Substitutions in a minibinder designed against a flavin reductase like domain

An asparagine in a loop of the target offered its backbone to the first helix of the starting design, beside a patch of aromatic side chains. The target was a flavin reductase like domain-containing protein from the Terrabacteria group, and the binder was a 65-residue minibinder with three helices. Every structure and binding outcome described here was computed, and none was measured.

Target sequence: MDGRMFRNIAGRFATGVTVVTTINKQGRPVGMTANSFTSLSLDPPLVLFCIGKSASLFSDFMEASAFAVNILAAEQEALSRHFAAKEIDRFAGVSYLTAKTGSPILQDVLGYFDCQVEARYEGGDHIIMIGRVVDGQERDGAPLVFYGGKYGRLAG

Starting binder sequence: MPTLTKEEKEELYDEGMWYALHYGQPNFREMMFKILKEFMGDKFNDEELEALIDVMSDYFDEVDQ

This is the structural model for those sequences.
Amino acid sequence: MDGRMFRNIAGRFATGVTVVTTINKQGRPVGMTANSFTSLSLDPPLVLFCIGKSASLFSDFMEASAFAVNILAAEQEALSRHFAAKEIDRFAGVSYLTAKTGSPILQDVLGYFDCQVEARYEGGDHIIMIGRVVDGQERDGAPLVFYGGKYGRLAG
Amino acid sequence: MPTLTKEEKEELYDEGMWYALHYGQPNFREMMFKILKEFMGDKFNDEELEALIDVMSDYFDEVDQ
């Protein structure tokens, strides 16, 4: 199966959008937009996301002991584009909070999971990052959606 | 100098966004060359595709501002 066909098929599965964040070895906040998030386990509480081995932040996430998953609200398309952009310093001018691990929690997100890294597994050209959830919150709102390579929102 | 239509830029942008969200923003030039080769490789040679990376880099900057 060629890459274009794979992407077209995968794009039929609508997802939410997240920004995954951590603090790098230099003590600086870093983050990237991702839609590979999946909840994994209730006991223990685990989540995962997948990061490509060619990602600009790959080494930062491989060296991290913690990360946060920030689930974006419908009105946060601009924040998603910002953390998906080819810019190096994505936290310039971005306010954030922390919870337990020090991983950045972005403002006004629909919800977050604050995680310690539990495990890493090989998945072809990606690494599966398993996070043990140590804190989290939700708020009311509608999700930002990604479908067919485009941003969208739930009807209604 | 090779050129892209507005519709082509929009489609290539969407493909680039899919890559960014799944690969965590790979090297832009490598990513965009692969996408351009897949979409436009029967229309442009490799040197022309390299020039189109710059066109798409400017388009991404415009859209993401």

Each mutant was made from the best design so far, called the template, and compared with it. Substitutions were carried forward only where stated. All substituted residues belonged to the binder, and their contact partners to the target.

The first mutant carried E15→L in helix 1, where the glutamate had formed a salt bridge with target R7. Placed in the template, it impaired predicted binding. No reliable complex was obtained, plausibly because leucine could not pair with the arginine's charge.

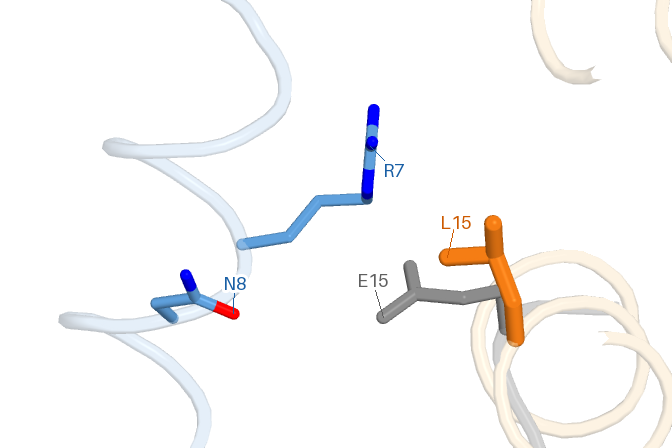
E15→L near target R7 and N8, with the old side chain gray, the new one orange and target residues blue. The close-ups each come from a single predicted structure, whose polar contacts are dashed; only those that persist from model to model count as bonds in the text.

M17→L was combined with D64→S. M17 in helix 1 had packed against target F146 and Y151, while D64 in helix 3 had grazed R81. The models left this mutant binding about as tightly as the template. L17 kept the aromatic contacts and S64 had no stable partner, suggesting that another aliphatic side chain could serve at position 17.

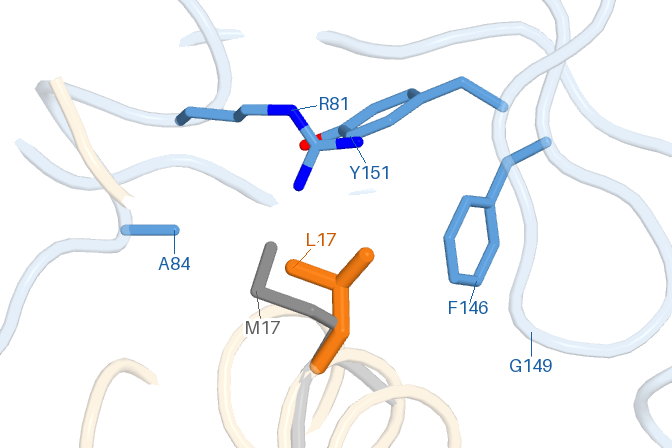
M17→L with target R81, A84, F146 and Y151.

G24→E and D61→E were introduced together. G24, in the loop after helix 1, had lightly touched target M32, A55 and S56, and D61 in helix 3 had formed a salt bridge with K86. The computed consequence for complex formation was a loss. The binder could not be placed with confidence. A glutamate may have crowded the glycine's position, but neither substitution was isolated.

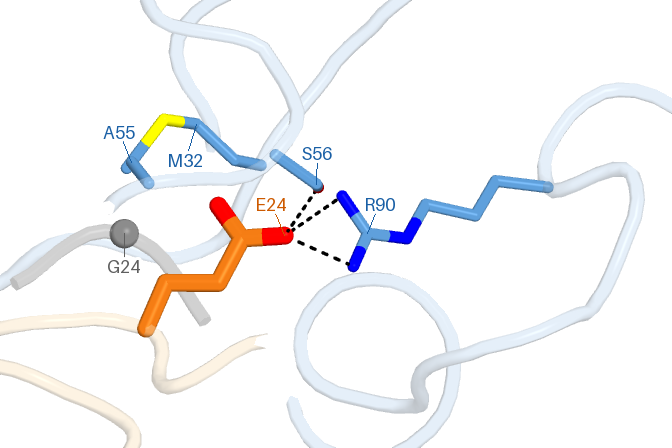
G24→E with target M32, A55, S56 and R90.

Another mutant joined A20→V and L21→V in helix 1 with D64→S. A20 had brushed target T33 and A84, and D64 had brushed R81. L21 had packed against T33, N35 and F146, with a backbone-to-backbone hydrogen bond to N35. On this prediction, binding would be little different. V20 packed on A84, V21 kept the leucine's partners, and S64 had none. Elsewhere, binder H22 and Y23 lost hydrogen bonds to target H126 and D125, perhaps offsetting the added packing.

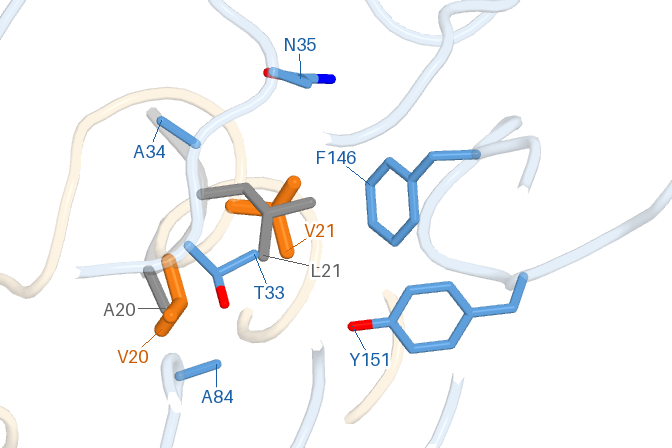
L21→V and A20→V with target T33, N35, A84 and F146.

G16→W altered a helix 1 glycine that had no steady contact with the target. Swapped into the template, it strengthened predicted binding and was carried forward. W16 hydrogen bonded to the backbone of target A84. Binder M17 also gained packing on A84, and Y23 gained packing and a backbone hydrogen bond with G52, although the salt bridge from E11 to target R4 disappeared. The indole probably supplied a donor where glycine had offered no side chain, and replacing glycine may also have steadied the helix.

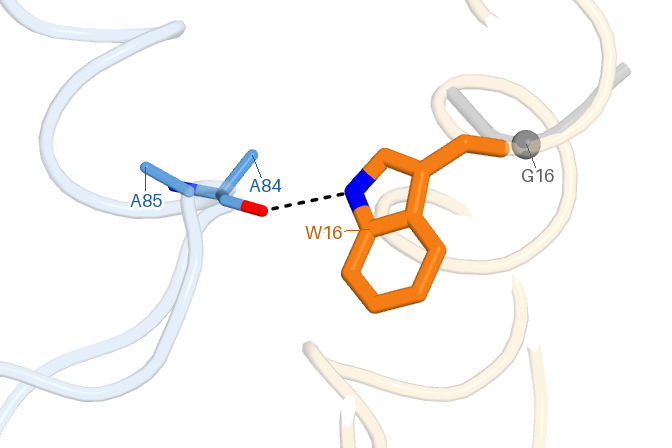
G16→W with target A84 and A85.

W16→Y and L21→G then replaced the residue bonded to target A84 and the leucine lying against T33, N35 and F146. The pair was predicted to leave the binder attached less tightly. No dependable binding mode emerged. Glycine would have emptied a hydrophobic contact and loosened the helix, though the tyrosine may have contributed too.

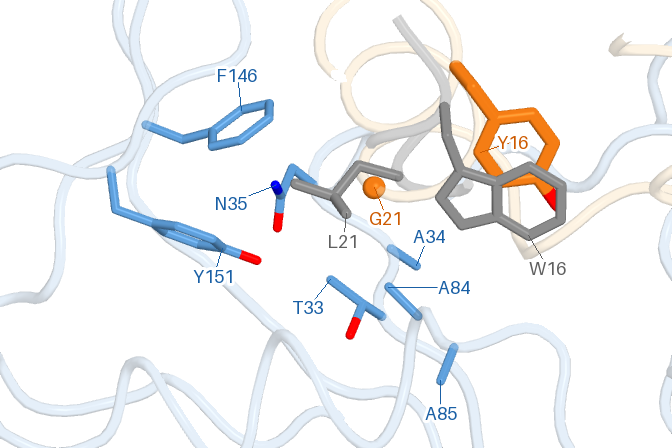
L21→G and W16→Y with target T33, N35, A84 and F146.

L21→V was next combined with P26→R and D61→A. Besides the leucine's packing around target N35, this involved a loop proline that had skimmed S54 and S56, and the aspartate paired with K86. The modelled result was a large loss in complex formation, with no confident placement of the binder. Because V21 had been tolerated in an earlier template, suspicion fell more on removing the rigid proline or the salt bridge.

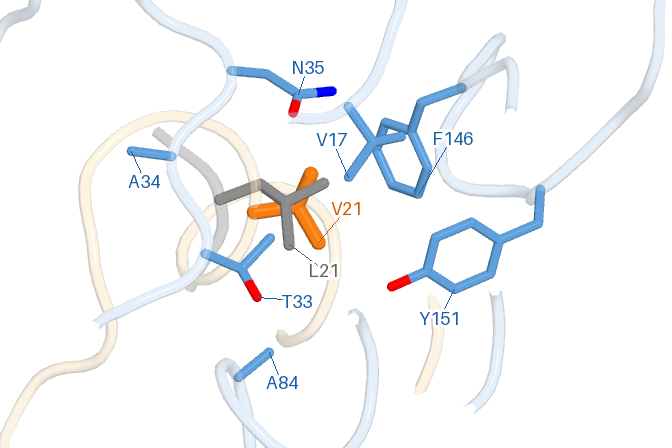
L21→V with target V17, T33, N35, F146 and Y151.

L21→M was paired with M31→Q. L21 had rested on target T33, N35 and F146, whereas M31 in helix 2 had no lasting contact. According to the prediction, binding would be stronger, and both substitutions entered the template. M21 kept the leucine's interactions and additionally reached V17 and Y151, while Q31 remained without a partner. Binder Q25 gained a hydrogen bond to the K86 backbone. The longer, flexible methionine probably filled the hydrophobic patch better, although it was not tested alone.

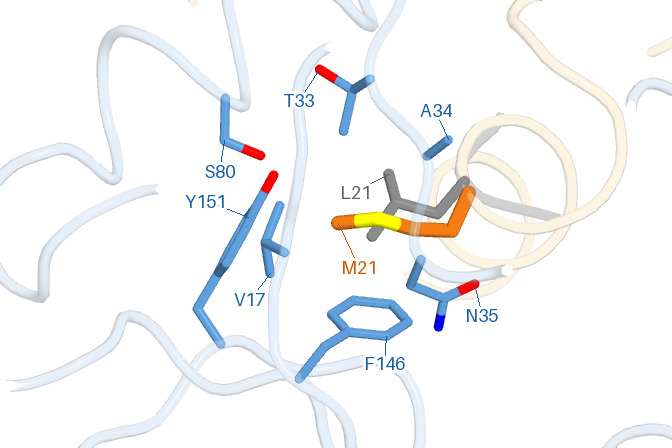
L21→M with target V17, T33, N35, F146 and Y151.

H22→K and Q25→A followed. The backbone of H22, in helix 1, had hydrogen bonded to target H126. Q25, in the loop, had packed on R90 and hydrogen bonded to S56, R90 and the backbones of A85 and K86. Together the substitutions boosted computed binding, and both were retained. K22 kept the backbone bond and added packing on H126. A25 kept its backbone bonds to S56 and packed on A84, while binder Y19 exchanged target R7 for a hydrogen bond to S54. The glutamine's polar network was thus dispensable here, perhaps because alanine let the loop sit more snugly.

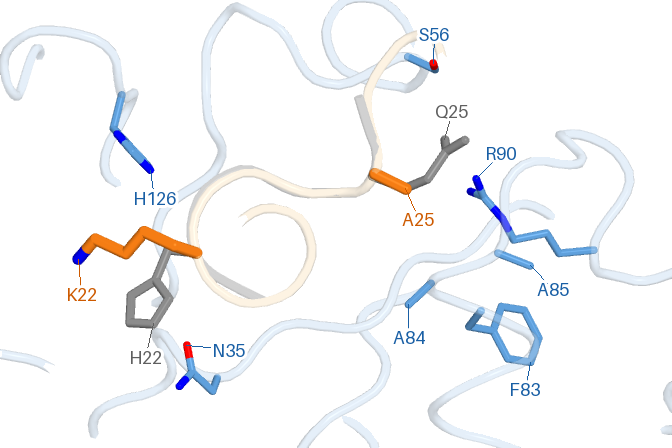
Q25→A and H22→K with target S56, A84, R90 and H126.

D14→Y, N27→Q and F39→Q were made together. D14 in helix 1 had formed a salt bridge with target K150, the loop backbone at N27 had bonded to S56, and F39 in helix 2 had packed on R4. The mutant was expected to bind far less tightly. Y14 merely packed on K150, Q27 lay against E87, and Q39 scarcely reached R4. Neither P26 nor Q27 held its backbone bond to S56. Any of these losses could have mattered.

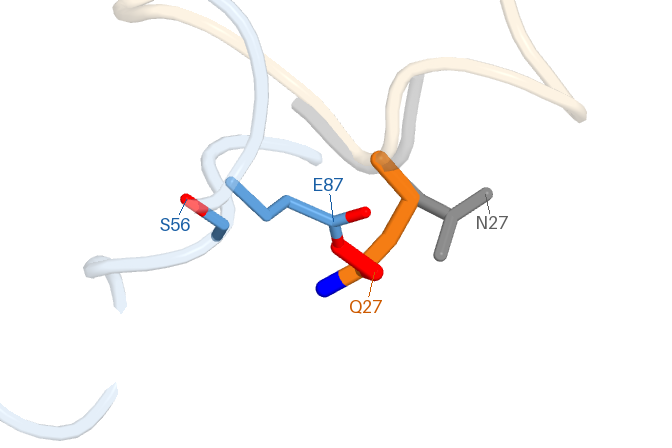
N27→Q with target S56 and E87.

N27→Q was also combined with F28→L, altering the residue bonded to target S56 and a helix 2 phenylalanine that had packed on K86. For complex formation, the predicted effect was a large loss. Yet Q27 kept the S56 bond and added a backbone bond to S54, while L28 still packed on K86 and bonded to E87 through its backbone. These contacts did not explain the result, although both mutants containing Q27 had fared poorly.

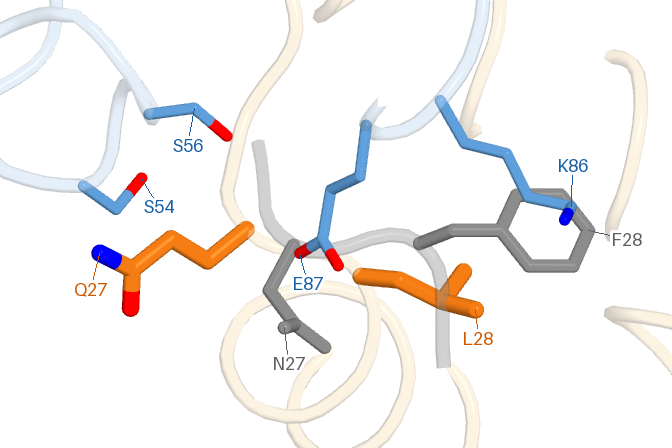
N27→Q and F28→L with target S54, S56, K86 and E87.

D14→L and D61→E changed the aspartates that had formed salt bridges with target K150 and K86, respectively. On this prediction, binding would be much weaker. L14 packed on K150 without pairing its charge. E61 kept the K86 bridge but came close to the like-charged E87, and binder P26 and N27 lost their backbone bonds to S56. A missing charge pair and new repulsion were both plausible causes.

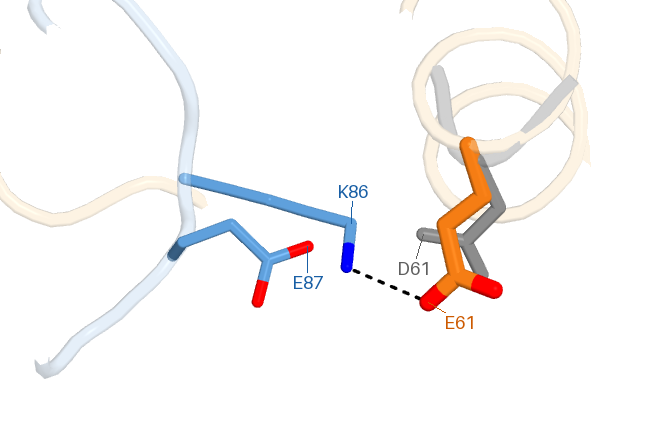
D61→E with target K86 and E87.

M17→I was accompanied by F44→Y and D64→E. M17 had packed on target A84, F146 and Y151, the loop residue F44 had no steady partner, and D64 had grazed R81 and A85. Introduced into the template, the set improved predicted binding and was kept. I17 packed on F146 and Y151, and binder A20 took up packing on A84. Y44 made no steady contact, E64 only brushed R81, H82 and A85, and binder E38 lost its bridge to R7. Branched isoleucine may have seated helix 1 better, but the contacts offered no clear cause.

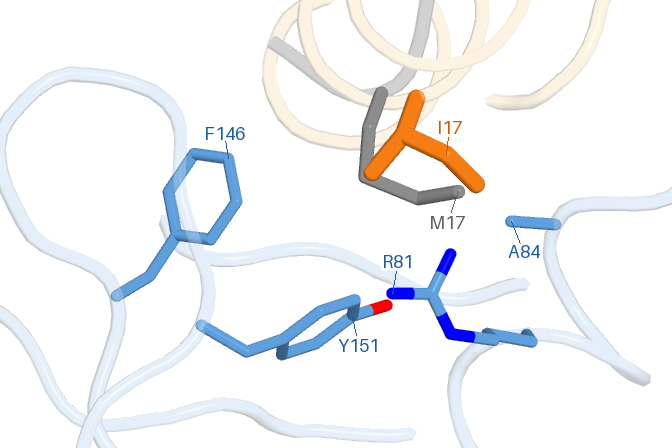
M17→I with target R81, A84, F146 and Y151.

E11→Q in helix 1 was combined with A51→K and V55→I in helix 3, none of which positions steadily contacted the target in this template. The binder was predicted to hold about as tightly as before. The new side chains also lacked partners, which probably explained the tolerance.

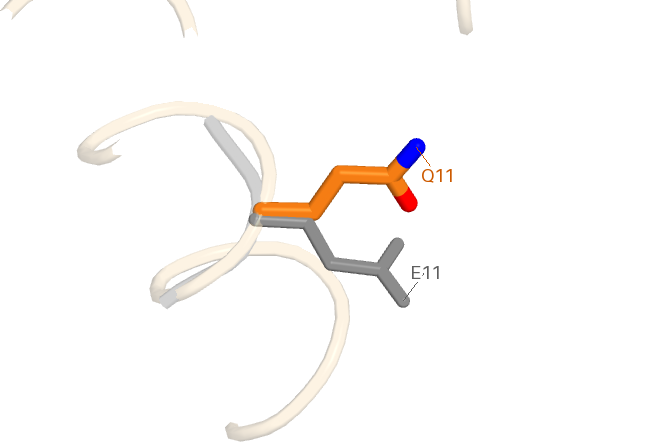
E11→Q, with no target residue close enough to be drawn.

Y13→W was paired with A25→S. Y13 in helix 1 had packed on and hydrogen bonded to target R81, and A25 had packed on A84 while its backbone bonded to S56. The computed outcome was a large loss in complex formation. W13 hardly reached R81. S25 kept the S56 bonds and traded packing for hydrogen bonds to R90 and the A84 backbone, while binder Y19 lost its bond to S54. Loss of the tyrosine hydroxyl or a polar group at position 25 could have been responsible.

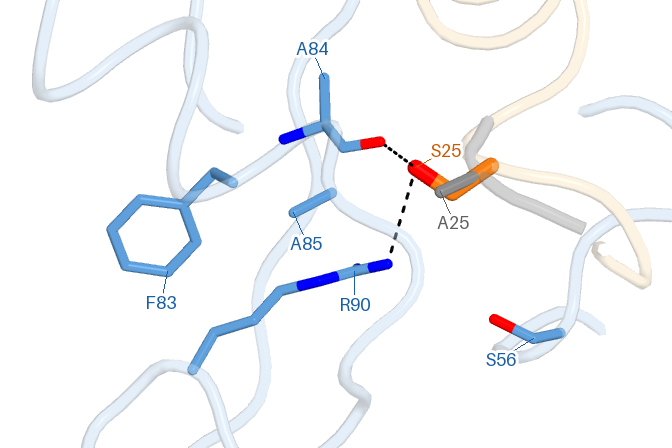
A25→S with target S56, A84 and R90.

M21→T was made alone, replacing the side chain that had packed on target V17, T33, N35, F146 and Y151. By this prediction, binding would be far weaker. The models yielded no reliable complex. Threonine was probably too short and polar for this patch, given that the similarly shaped but nonpolar valine had been tolerated in one earlier mutant.

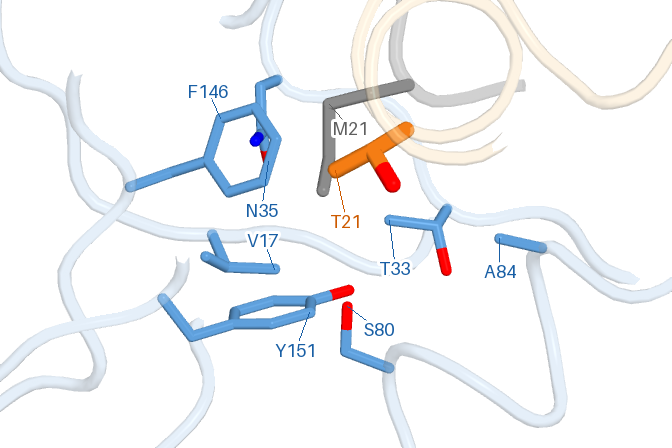
M21→T with target V17, T33, N35, F146 and Y151.

M21→A and A25→L replaced that same methionine and the alanine lying against target A84 and S56. In the template, they severely impaired predicted binding. The binder found no trustworthy position. Alanine would have left the hydrophobic patch largely empty, and branched leucine may have fitted poorly in the loop, but the effects were not separated.

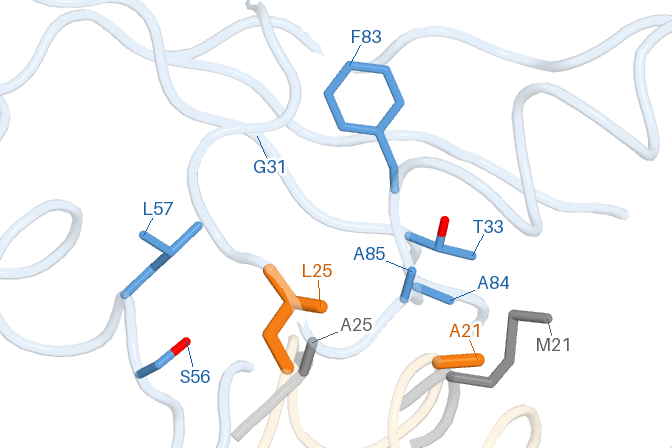
A25→L and M21→A with target T33, S56, F83 and A84.

T3→S near the N terminus and V63→I in helix 3 altered residues without stable target contacts. The models left binding essentially as tight as before. Neither new residue gained a partner, as was reasonable for conservative substitutions outside the interface.

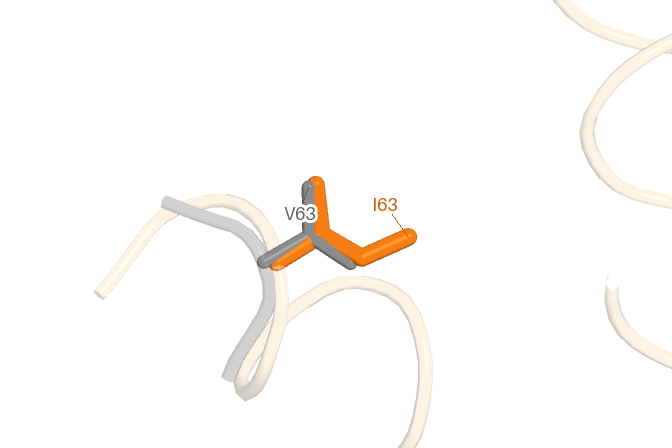
V63→I, with no target residue near enough to be drawn.

The best design carried G16→W, M17→I, L21→M, H22→K, Q25→A, M31→Q, F44→Y and D64→E. It was predicted to bind far better than the starting design, through a confidently modelled interface.

Final binder sequence: MPTLTKEEKEELYDEWIWYAMKYGAPNFREQMFKILKEFMGDKYNDEELEALIDVMSDYFDEVEQ

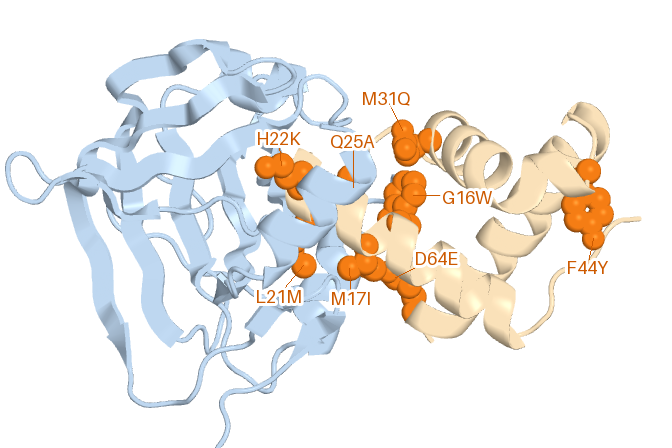
The final complex, with the target pale blue, the binder pale orange and side chains that differ from the start as orange spheres.

Overall, the predictions favored a hydrophobic center on helix 1, with methionine at binder position 21 reaching target V17, T33, N35, F146 and Y151, and an aliphatic residue at 17 against the same aromatics. They favored tryptophan at 16, bonded to the A84 backbone. The best design also placed K22 against target H126, Y23 against G52 and D125, and a small, nonpolar A25 against A84 with its backbone bonded to S56.

Around this center, the predictions favored acidic partners for the target's basic residues: E15 for R7, D14 for K150 and D61 for K86. They also favored keeping Y13 against R81, F28 against K86, and the loop residues G24, P26 and N27. The clearest things to avoid were leucine at 15 and threonine at 21, each tested alone. Glycine or alanine at 21, uncharged residues at 14, glutamine at 27 and glutamate at 61 were also disfavored, though only in combination with other substitutions.